The target is a bacterial NAD-dependent epimerase/dehydratase domain-containing protein.

Target sequence: MHLTIVGCGFVGLALARQLQAERSQLTLTLTTTREERYAELQPLADQVKICDAADPISLKQALSDAEIAVFCLGPKGDRQVDEDGYRNTFIDSFQCLTSLLPQLPQLRQIIYTSSCSVYGDAQGEWVSESTPTNPGNGHGAVLVDSESLLQAIHQPSRLVCILRLGALHGPGREFKDRFQNLAGQTRPGRGQQFTNWVHVDDVAGAIKAAMTEMWSGVINVVNDQPIRIADLIDRTLSSEGLEPIRWGDDPKTASSGRRVRNTRLHALGYVLKHPKATF

Starting minibinder: MKFNFEDIQLSKDIFVFFDLRPGVKKVIIMFGEKQLVAVKYKKDDELIDALYKAIKEGKKEIKKSKDPEIKEYKDLEVDVEEVIKKLKELLQ

The two are predicted to dock like this:
Amino acid sequence: MHLTIVGCGFVGLALARQLQAERSQLTLTLTTTREERYAELQPLADQVKICDAADPISLKQALSDAEIAVFCLGPKGDRQVDEDGYRNTFIDSFQCLTSLLPQLPQLRQIIYTSSCSVYGDAQGEWVSESTPTNPGNGHGAVLVDSESLLQAIHQPSRLVCILRLGALHGPGREFKDRFQNLAGQTRPGRGQQFTNWVHVDDVAGAIKAAMTEMWSGVINVVNDQPIRIADLIDRTLSSEGLEPIRWGDDPKTASSGRRVRNTRLHALGYVLKHPKATF
Amino acid sequence: MKFNFEDIQLSKDIFVFFDLRPGVKKVIIMFGEKQLVAVKYKKDDELIDALYKAIKEGKKEIKKSKDPEIKEYKDLEVDVEEVIKKLKELLQ
Repeated sequence: MHLTIVGCGFVGLALARQLQAERSQLTLTLTTTREERYAELQPLADQVKICDAADPISLKQALSDAEIAVFCLGPKGDRQVDEDGYRNTFIDSFQCLTSLLPQLPQLRQIIYTSSCSVYGDAQGEWVSESTPTNPGNGHGAVLVDSESLLQAIHQPSRLVCILRLGALHGPGREFKDRFQNLAGQTRPGRGQQFTNWVHVDDVAGAIKAAMTEMWSGVINVVNDQPIRIADLIDRTLSSEGLEPIRWGDDPKTASSGRRVRNTRLHALGYVLKHPKATF
Repeated sequence: MKFNFEDIQLSKDIFVFFDLRPGVKKVIIMFGEKQLVAVKYKKDDELIDALYKAIKEGKKEIKKSKDPEIKEYKDLEVDVEEVIKKLKELLQ
């Protein structure tokens, strides 16, 4: 089996590491946009390709032998881009992929890590994969458009699987790393919006399950426990022995968030390794 | 665009899932993250019978459950004909 992971950021690396025990069963290609990452990635794969997924020549080279393509895309270099850069990362890449499909006859599954941000604010209510998307900003709207491009190319011989991820945590992105700088600060609002998290090892595990069991459609990948951000931050700071934040007045436009159901993930038989946040 | 896995929400916390993949073929009743019932079938024309069986067994599992949150659904009423209608729309 030939697998290409397009994008080796936080999720892509976690997946590549989990696949090491299965290397005798597959040929693994990893991509990166940055030549300096070649030495880091080379031990993890059979091939490493320099690939801009929005460039048809480089994307074709990365996918030419792929039976399964996993798209773990992210902004180049860092996480701060304007909407045009976000569109280049996602929309241009999937338009490029669509144009290449006649030249990729072996490709039988596309797996895309999207985001639960596509649901937007739901006034703290539960949402499921059947809930209409309602992105609250331009980045979320780009993700909705990217999902639509991929859903349009789904067919029985080439499955599309869209994984809507919660906020990521795990080694290199622990809650303490994310929140420790907030200690003792005064912040607006009351932090009552729900947030939905998933450990990166469970994202990698869900992608592996999707490949093995040939999943298709839209699947939320979140842990079992939506949590109000104030509760998460307070528990994180307390576990580190740090001063709690001081919440100011609740802004009239404050988000309540949403609680994302993972019932479909469980129904498909995936067992979470990290079903809730721990401190 | 048709996927091999569909679901229909029966109540706030109860879902019926249809795994239509060749070699799998089952109807699953879920409460949140917990599976209450899984009913396998073999032929496509057995899907509706599997649905009726899954709902019947799911109601039994709810009534005998010791979990207070599940027991709140002990009087769950399911319009199975409406579920079948929605399923047909999803598959077409």

Every structure and binding effect described here was computed, not measured.

## Candidate 1: K12V+F15Q+F17Q

The binder's K12 made a backbone hydrogen bond to the target's R261. Its F15 lay against target residues S128, R261 and T263, and its F17 against R264 and A267.

The modelled interaction got much weaker, and the starting design remained the incumbent. The binder could not be placed reliably, perhaps because glutamines cannot replace the broad, nonpolar faces of two aromatic rings.

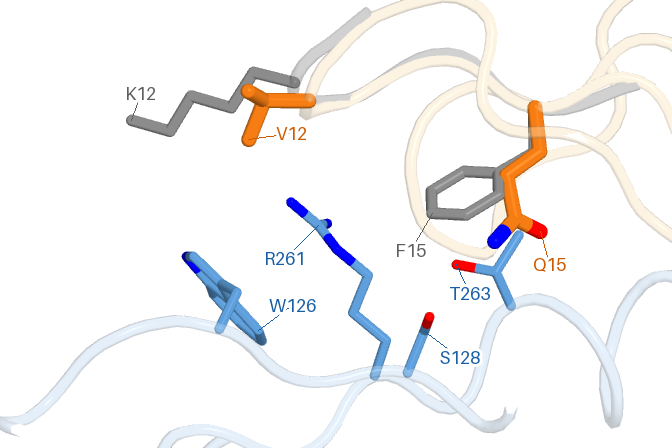
K12V and F15Q, laid onto the earlier pose near W126, S128, R261 and T263, with old side chains gray, new ones orange and target residues blue. Only one of the repeated predictions is pictured each time, with dashes for its possible hydrogen bonds; only those that persist from model to model count as bonds in the text.

## Candidate 2: F3Y+K12E+E33N

F3 rested on the target's H154, S216 and G217, while K12 bonded to R261 through its backbone. E33 touched the target's H266 and its similarly charged D224.

This combination was predicted to boost binding and became the incumbent. Y3 and E12 preserved the old contacts, and N33 hydrogen-bonded to D224 while staying against H266. Replacing repulsion with a hydrogen bond is a plausible explanation, though no change was tested alone.

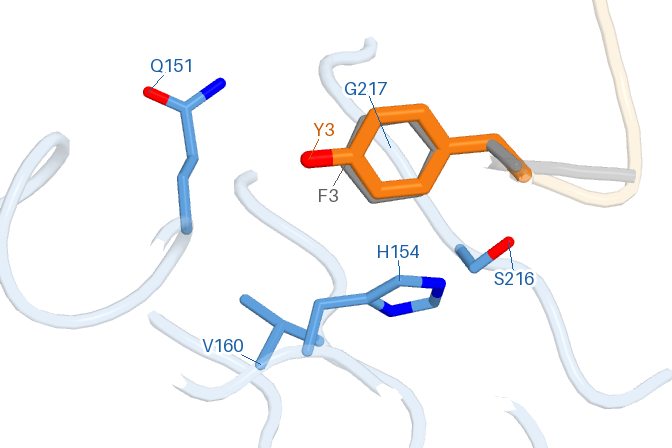
F3Y beside target residues Q151, H154, V160, S216 and G217.

## Candidate 3: F5L+F15Y+M30L

In the incumbent, F5 touched the target's W215 and L268, F15 covered S128, R261 and T263, and M30 reached T263, H266 and A267.

The modelled interface deteriorated sharply. L5 contacted R264 and L268, Y15 moved toward W126, and L30 retained only T263. The binder's K2 and G32 lost their backbone hydrogen bonds. Branched leucine may lack the reach of methionine at position 30.

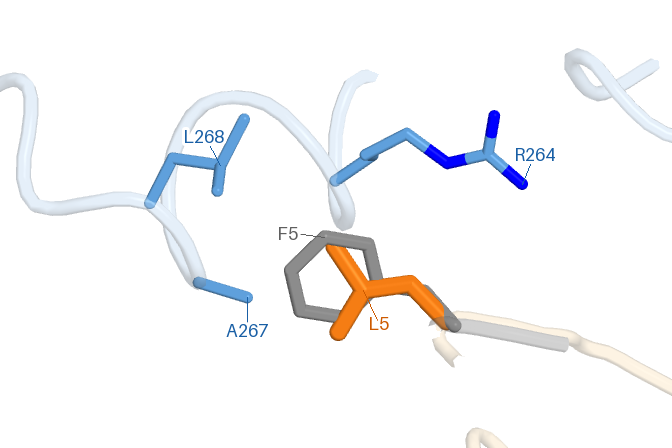
F5L near target residues R264, A267 and L268, with the old binder laid onto the new pose.

## Candidate 4: F15M+F17T

The incumbent's F15 sat against the target's S128, R261 and T263, and its F17 against R264, A267 and L268.

Replacing both was predicted to be very harmful. The binder shifted, with M15 meeting W126 and R261, and T17 hydrogen-bonding to R261. New salt bridges formed, but K2 and Y3 left the target's H154. The rings probably helped seat the binder.

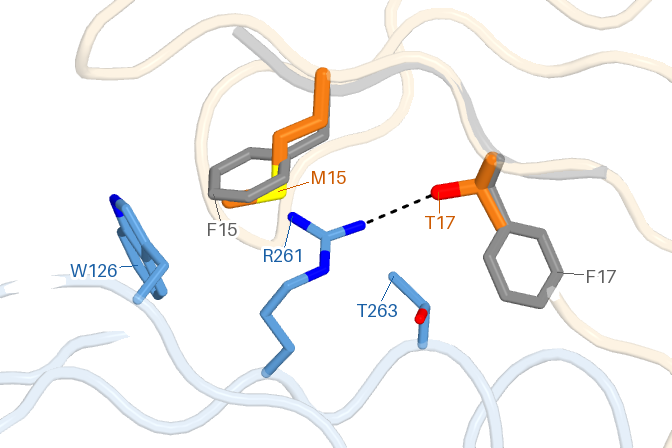
F15M and F17T near target residues W126, R261 and T263, with the old binder laid onto the new pose.

## Candidate 5: K2E+N4K+D7S

K2's backbone bonded to the target's H154, and N4 hydrogen-bonded to M214 and S216. D7 formed a salt bridge with the target's R264, despite the nearby negative charge of E129.

This candidate was predicted to bind worse. E2 and K4 only grazed the target, and S7 reduced the salt bridge to a hydrogen bond. Lysine likely could not reproduce the bonding of asparagine's short amide.

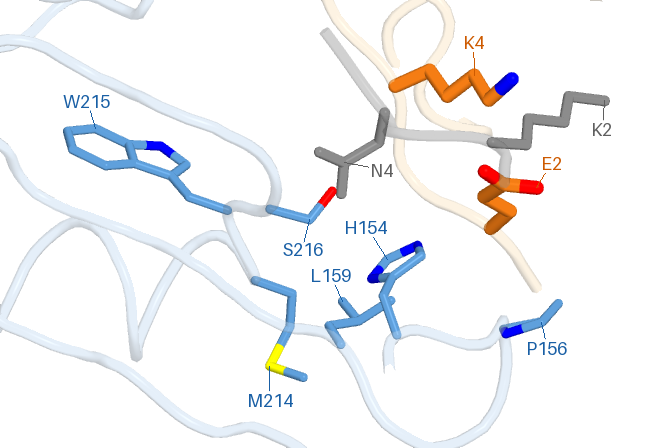
N4K and K2E beside target residues H154, P156, L159, M214, W215 and S216.

## Candidate 6: F17Y+M30T

F17 and M30 shared the target helix running from T263 to L268, both touching A267.

Predicted binding diminished greatly. Y17 hydrogen-bonded to T263 and the backbone of R264, but T30 had no lasting contact and G32 lost its bond to T263. The added polar contacts apparently could not make up for the lost coverage of the helix.

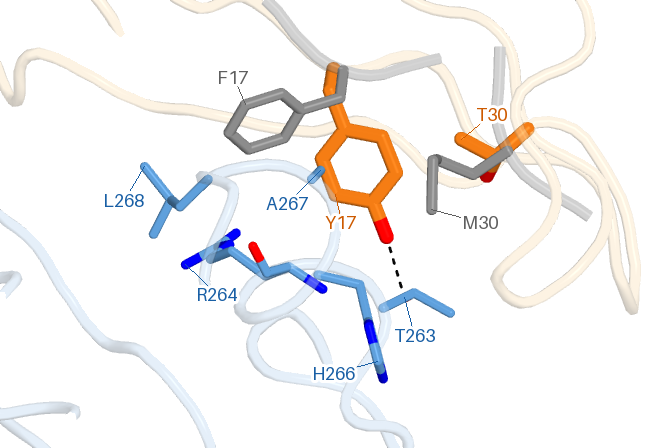
F17Y and M30T against target residues T263, R264, H266, A267 and L268.

## Candidate 7: Y3R+F15Y

Y3 lay across the target's H154, S216 and G217, and F15 across S128, R261 and T263.

The result was a far weaker modelled interaction. R3 found no stable partner, neighbouring K2 and N4 lost backbone bonds, and Y15 no longer touched R261. A ring at position 3 may steady the binder's opening loop better than flexible arginine.

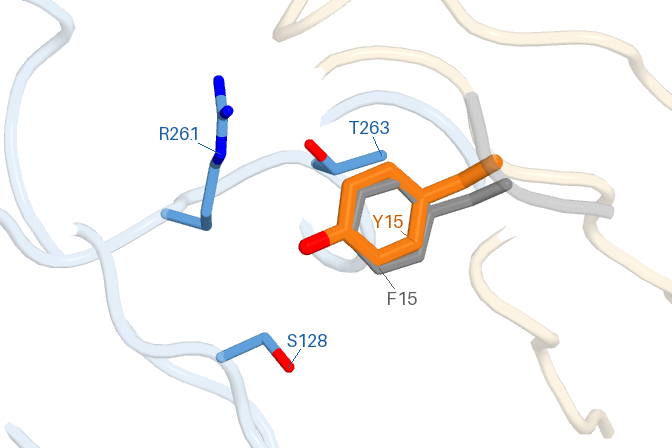
F15Y beside target residues S128, R261 and T263.

## Candidate 8: Y3T+N33Q

Y3 spanned the target's H154, S216 and G217. N33 hydrogen-bonded to D224 and leaned on H266.

The pair was predicted to be harmful. T3 kept S216 and G217 but lost H154, while Q33 still touched D224 and H266 but hydrogen-bonded to N262 instead. Threonine may be too short, glutamine too long, or both.

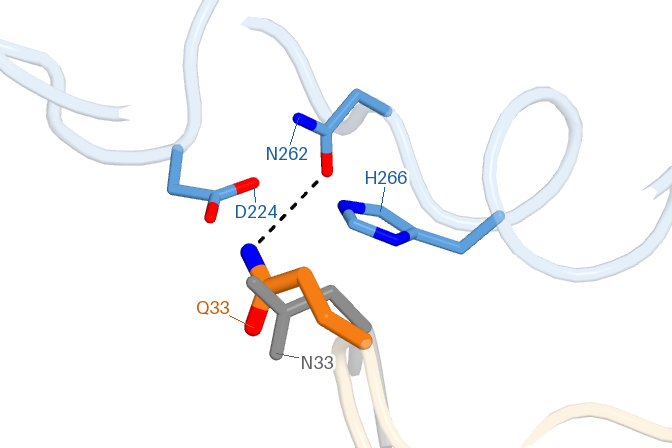
N33Q among target residues D224, N262 and H266.

## Candidate 9: M1E+F17H+I28Y

M1 touched the target's H154, F17 met R264, A267 and L268, and I28 rested on A267.

The model predicted much worse binding. Neither E1 nor Y28 held a contact, and H17 moved to hydrogen-bond with T263. The binder slid, gaining salt bridges but losing bonds to H154 and S216. Histidine may be too polar for the patch phenylalanine covered.

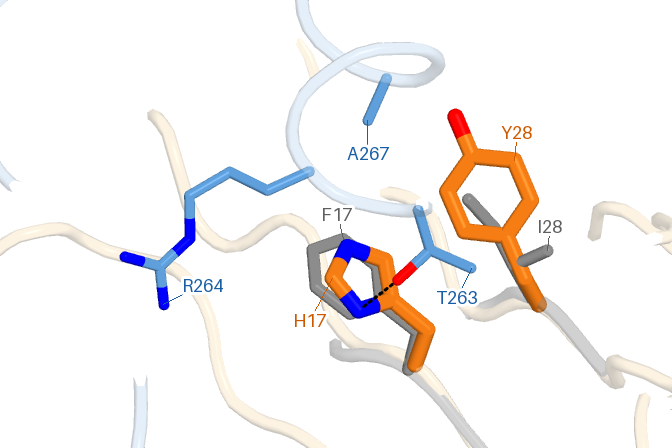
F17H and I28Y near target residues T263, R264 and A267, with the old binder laid onto the new pose.

## Candidate 10: D13E+F17H

D13 formed a salt bridge with the target's R261, and F17 covered R264, A267 and L268.

The modelled interface deteriorated badly. In a displaced pose, E13 paired with the target's R259 and W126, H17 touched only T263, and Y3 left H154 and S216. The resemblance to candidate 9 casts suspicion on their shared F17H.

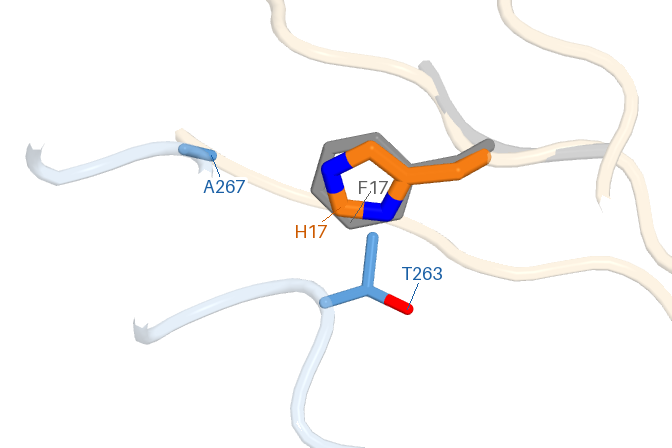
F17H near target residues T263 and A267, with the old binder laid onto the new pose.

## Candidate 11: F5N+I28T

F5 contacted the target's W215 and L268, and I28 contacted A267.

The modelled interaction got stronger, making this the incumbent. N5 stayed against L268 and hydrogen-bonded to the backbone of S216, while T28 had no persistent contact. An amide may suit that exposed backbone better than a ring, although the two changes cannot be separated.

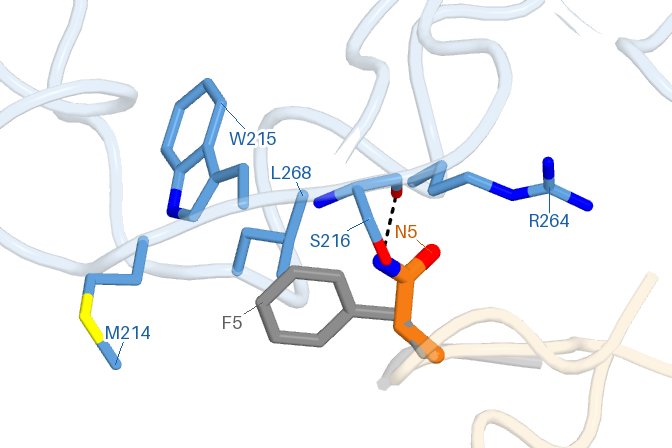
F5N beside target residues M214, W215, S216, R264 and L268.

## Candidate 12: F15G+F17H+R21L

F15 and F17 together covered the target's S128 and much of the stretch from R261 to L268. R21 held the target's E213 through a salt bridge and a hydrogen bond to its backbone.

These changes were predicted to diminish binding severely. The binder docked differently, with G15 and L21 disengaged and H17 just brushing R261 and T263. Losing both phenylalanines and a charge pair probably left little to hold the original pose.

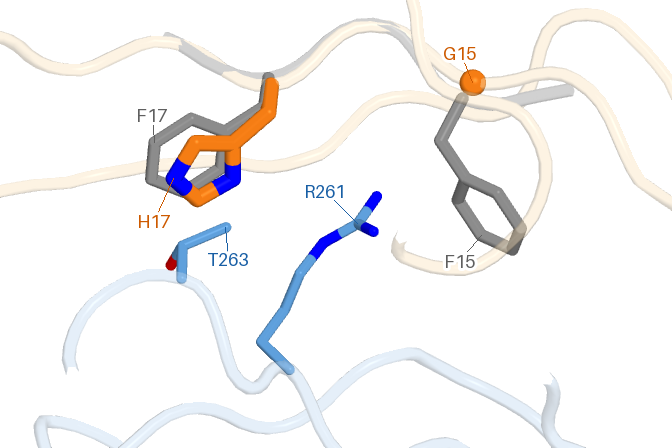
F17H and F15G near target residues R261 and T263, with the old binder laid onto the new pose.

## Candidate 13: F15T+M30H+G32S

All three binder residues met the target's T263: F15 and M30 with their side chains, G32 through a backbone hydrogen bond.

A large loss of binding was predicted. T15 and S32 only skimmed T263, and H30 kept T263 and A267 but lost H266. Polar replacements seem to have loosened the fit around this threonine.

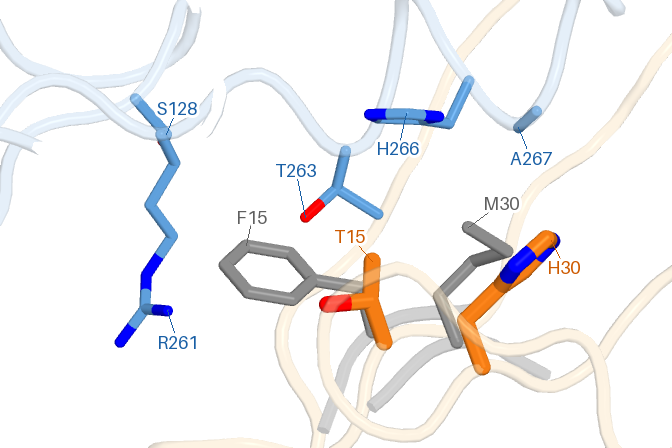
M30H and F15T beside target residues S128, R261, T263, H266 and A267.

## Candidate 14: F17M+G32A

F17 lay on the target's R264, A267 and L268, while G32's backbone bonded to T263.

The modelled interaction weakened greatly. In a different pose, M17 touched T263, and A32 met W126 and bonded to R261. Position 17 may need a flat ring as well as hydrophobicity, or position 32 may have no room for a side chain.

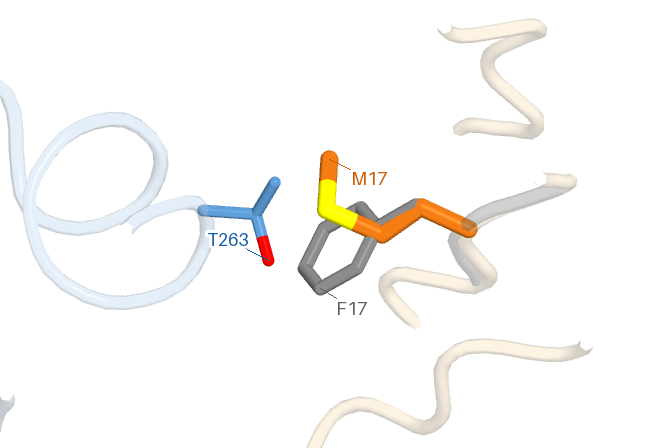
F17M near the target's T263, with the old binder laid onto the new pose.

## Candidate 15: Y3H+F17W+R21E

Y3 contacted the target's H154, S216 and G217, F17 contacted R264, A267 and L268, and R21 paired with E213.

This variant was predicted to bind far worse. It took another pose, with H3 and E21 detached and W17 against T263 and A267. Glutamate would be expected to repel E213, and tryptophan may be too bulky.

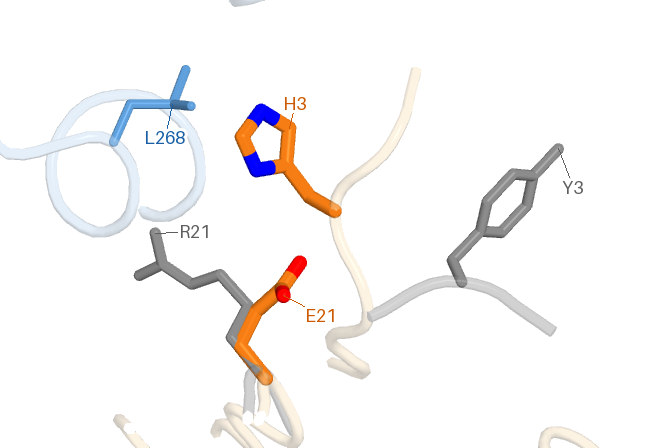
Y3H and R21E with the target's L268, the old binder laid onto the new pose.

## What the target wants

Candidate 11 was the best overall, carrying F3Y+F5N+K12E+I28T+E33N. It was predicted to bind far better than the start, with a confidently modelled interface.

Final sequence: MKYNNEDIQLSEDIFVFFDLRPGVKKVTIMFGNKQLVAVKYKKDDELIDALYKAIKEGKKEIKKSKDPEIKEYKDLEVDVEEVIKKLKELLQ

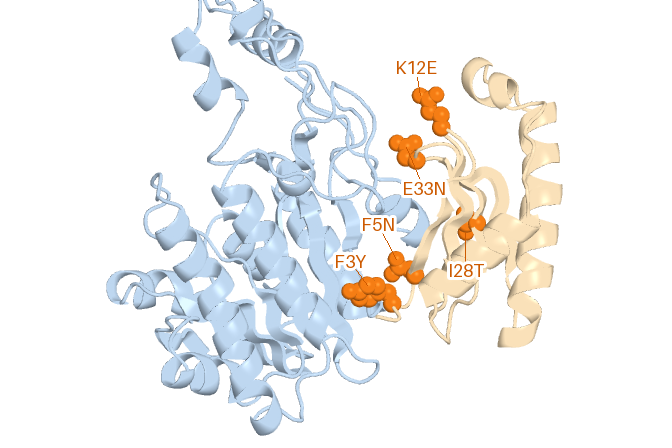
The final complex, with the target pale blue, the binder pale orange and side chains that differ from the start as orange spheres.

The predictions favor a nonpolar core of binder residues F15, F17 and M30 over the target's R261 to L268, with G32 bonding to T263. Every candidate that altered this core fared far worse, though none changed just one residue.

Around the core, they favor tyrosine or phenylalanine at binder position 3 against the target's H154, S216 and G217, and short amides at positions 4 and 5 for the backbone around S216. Another asparagine at 33 suits the target's D224. The retained salt bridges pair binder D7, D13 and R21 with target R264, R261 and E213, respectively.

The predictions argue against acids facing D224 or E213, and against trading core packing for polar contacts. New salt bridges did not rescue candidates that slid out of position.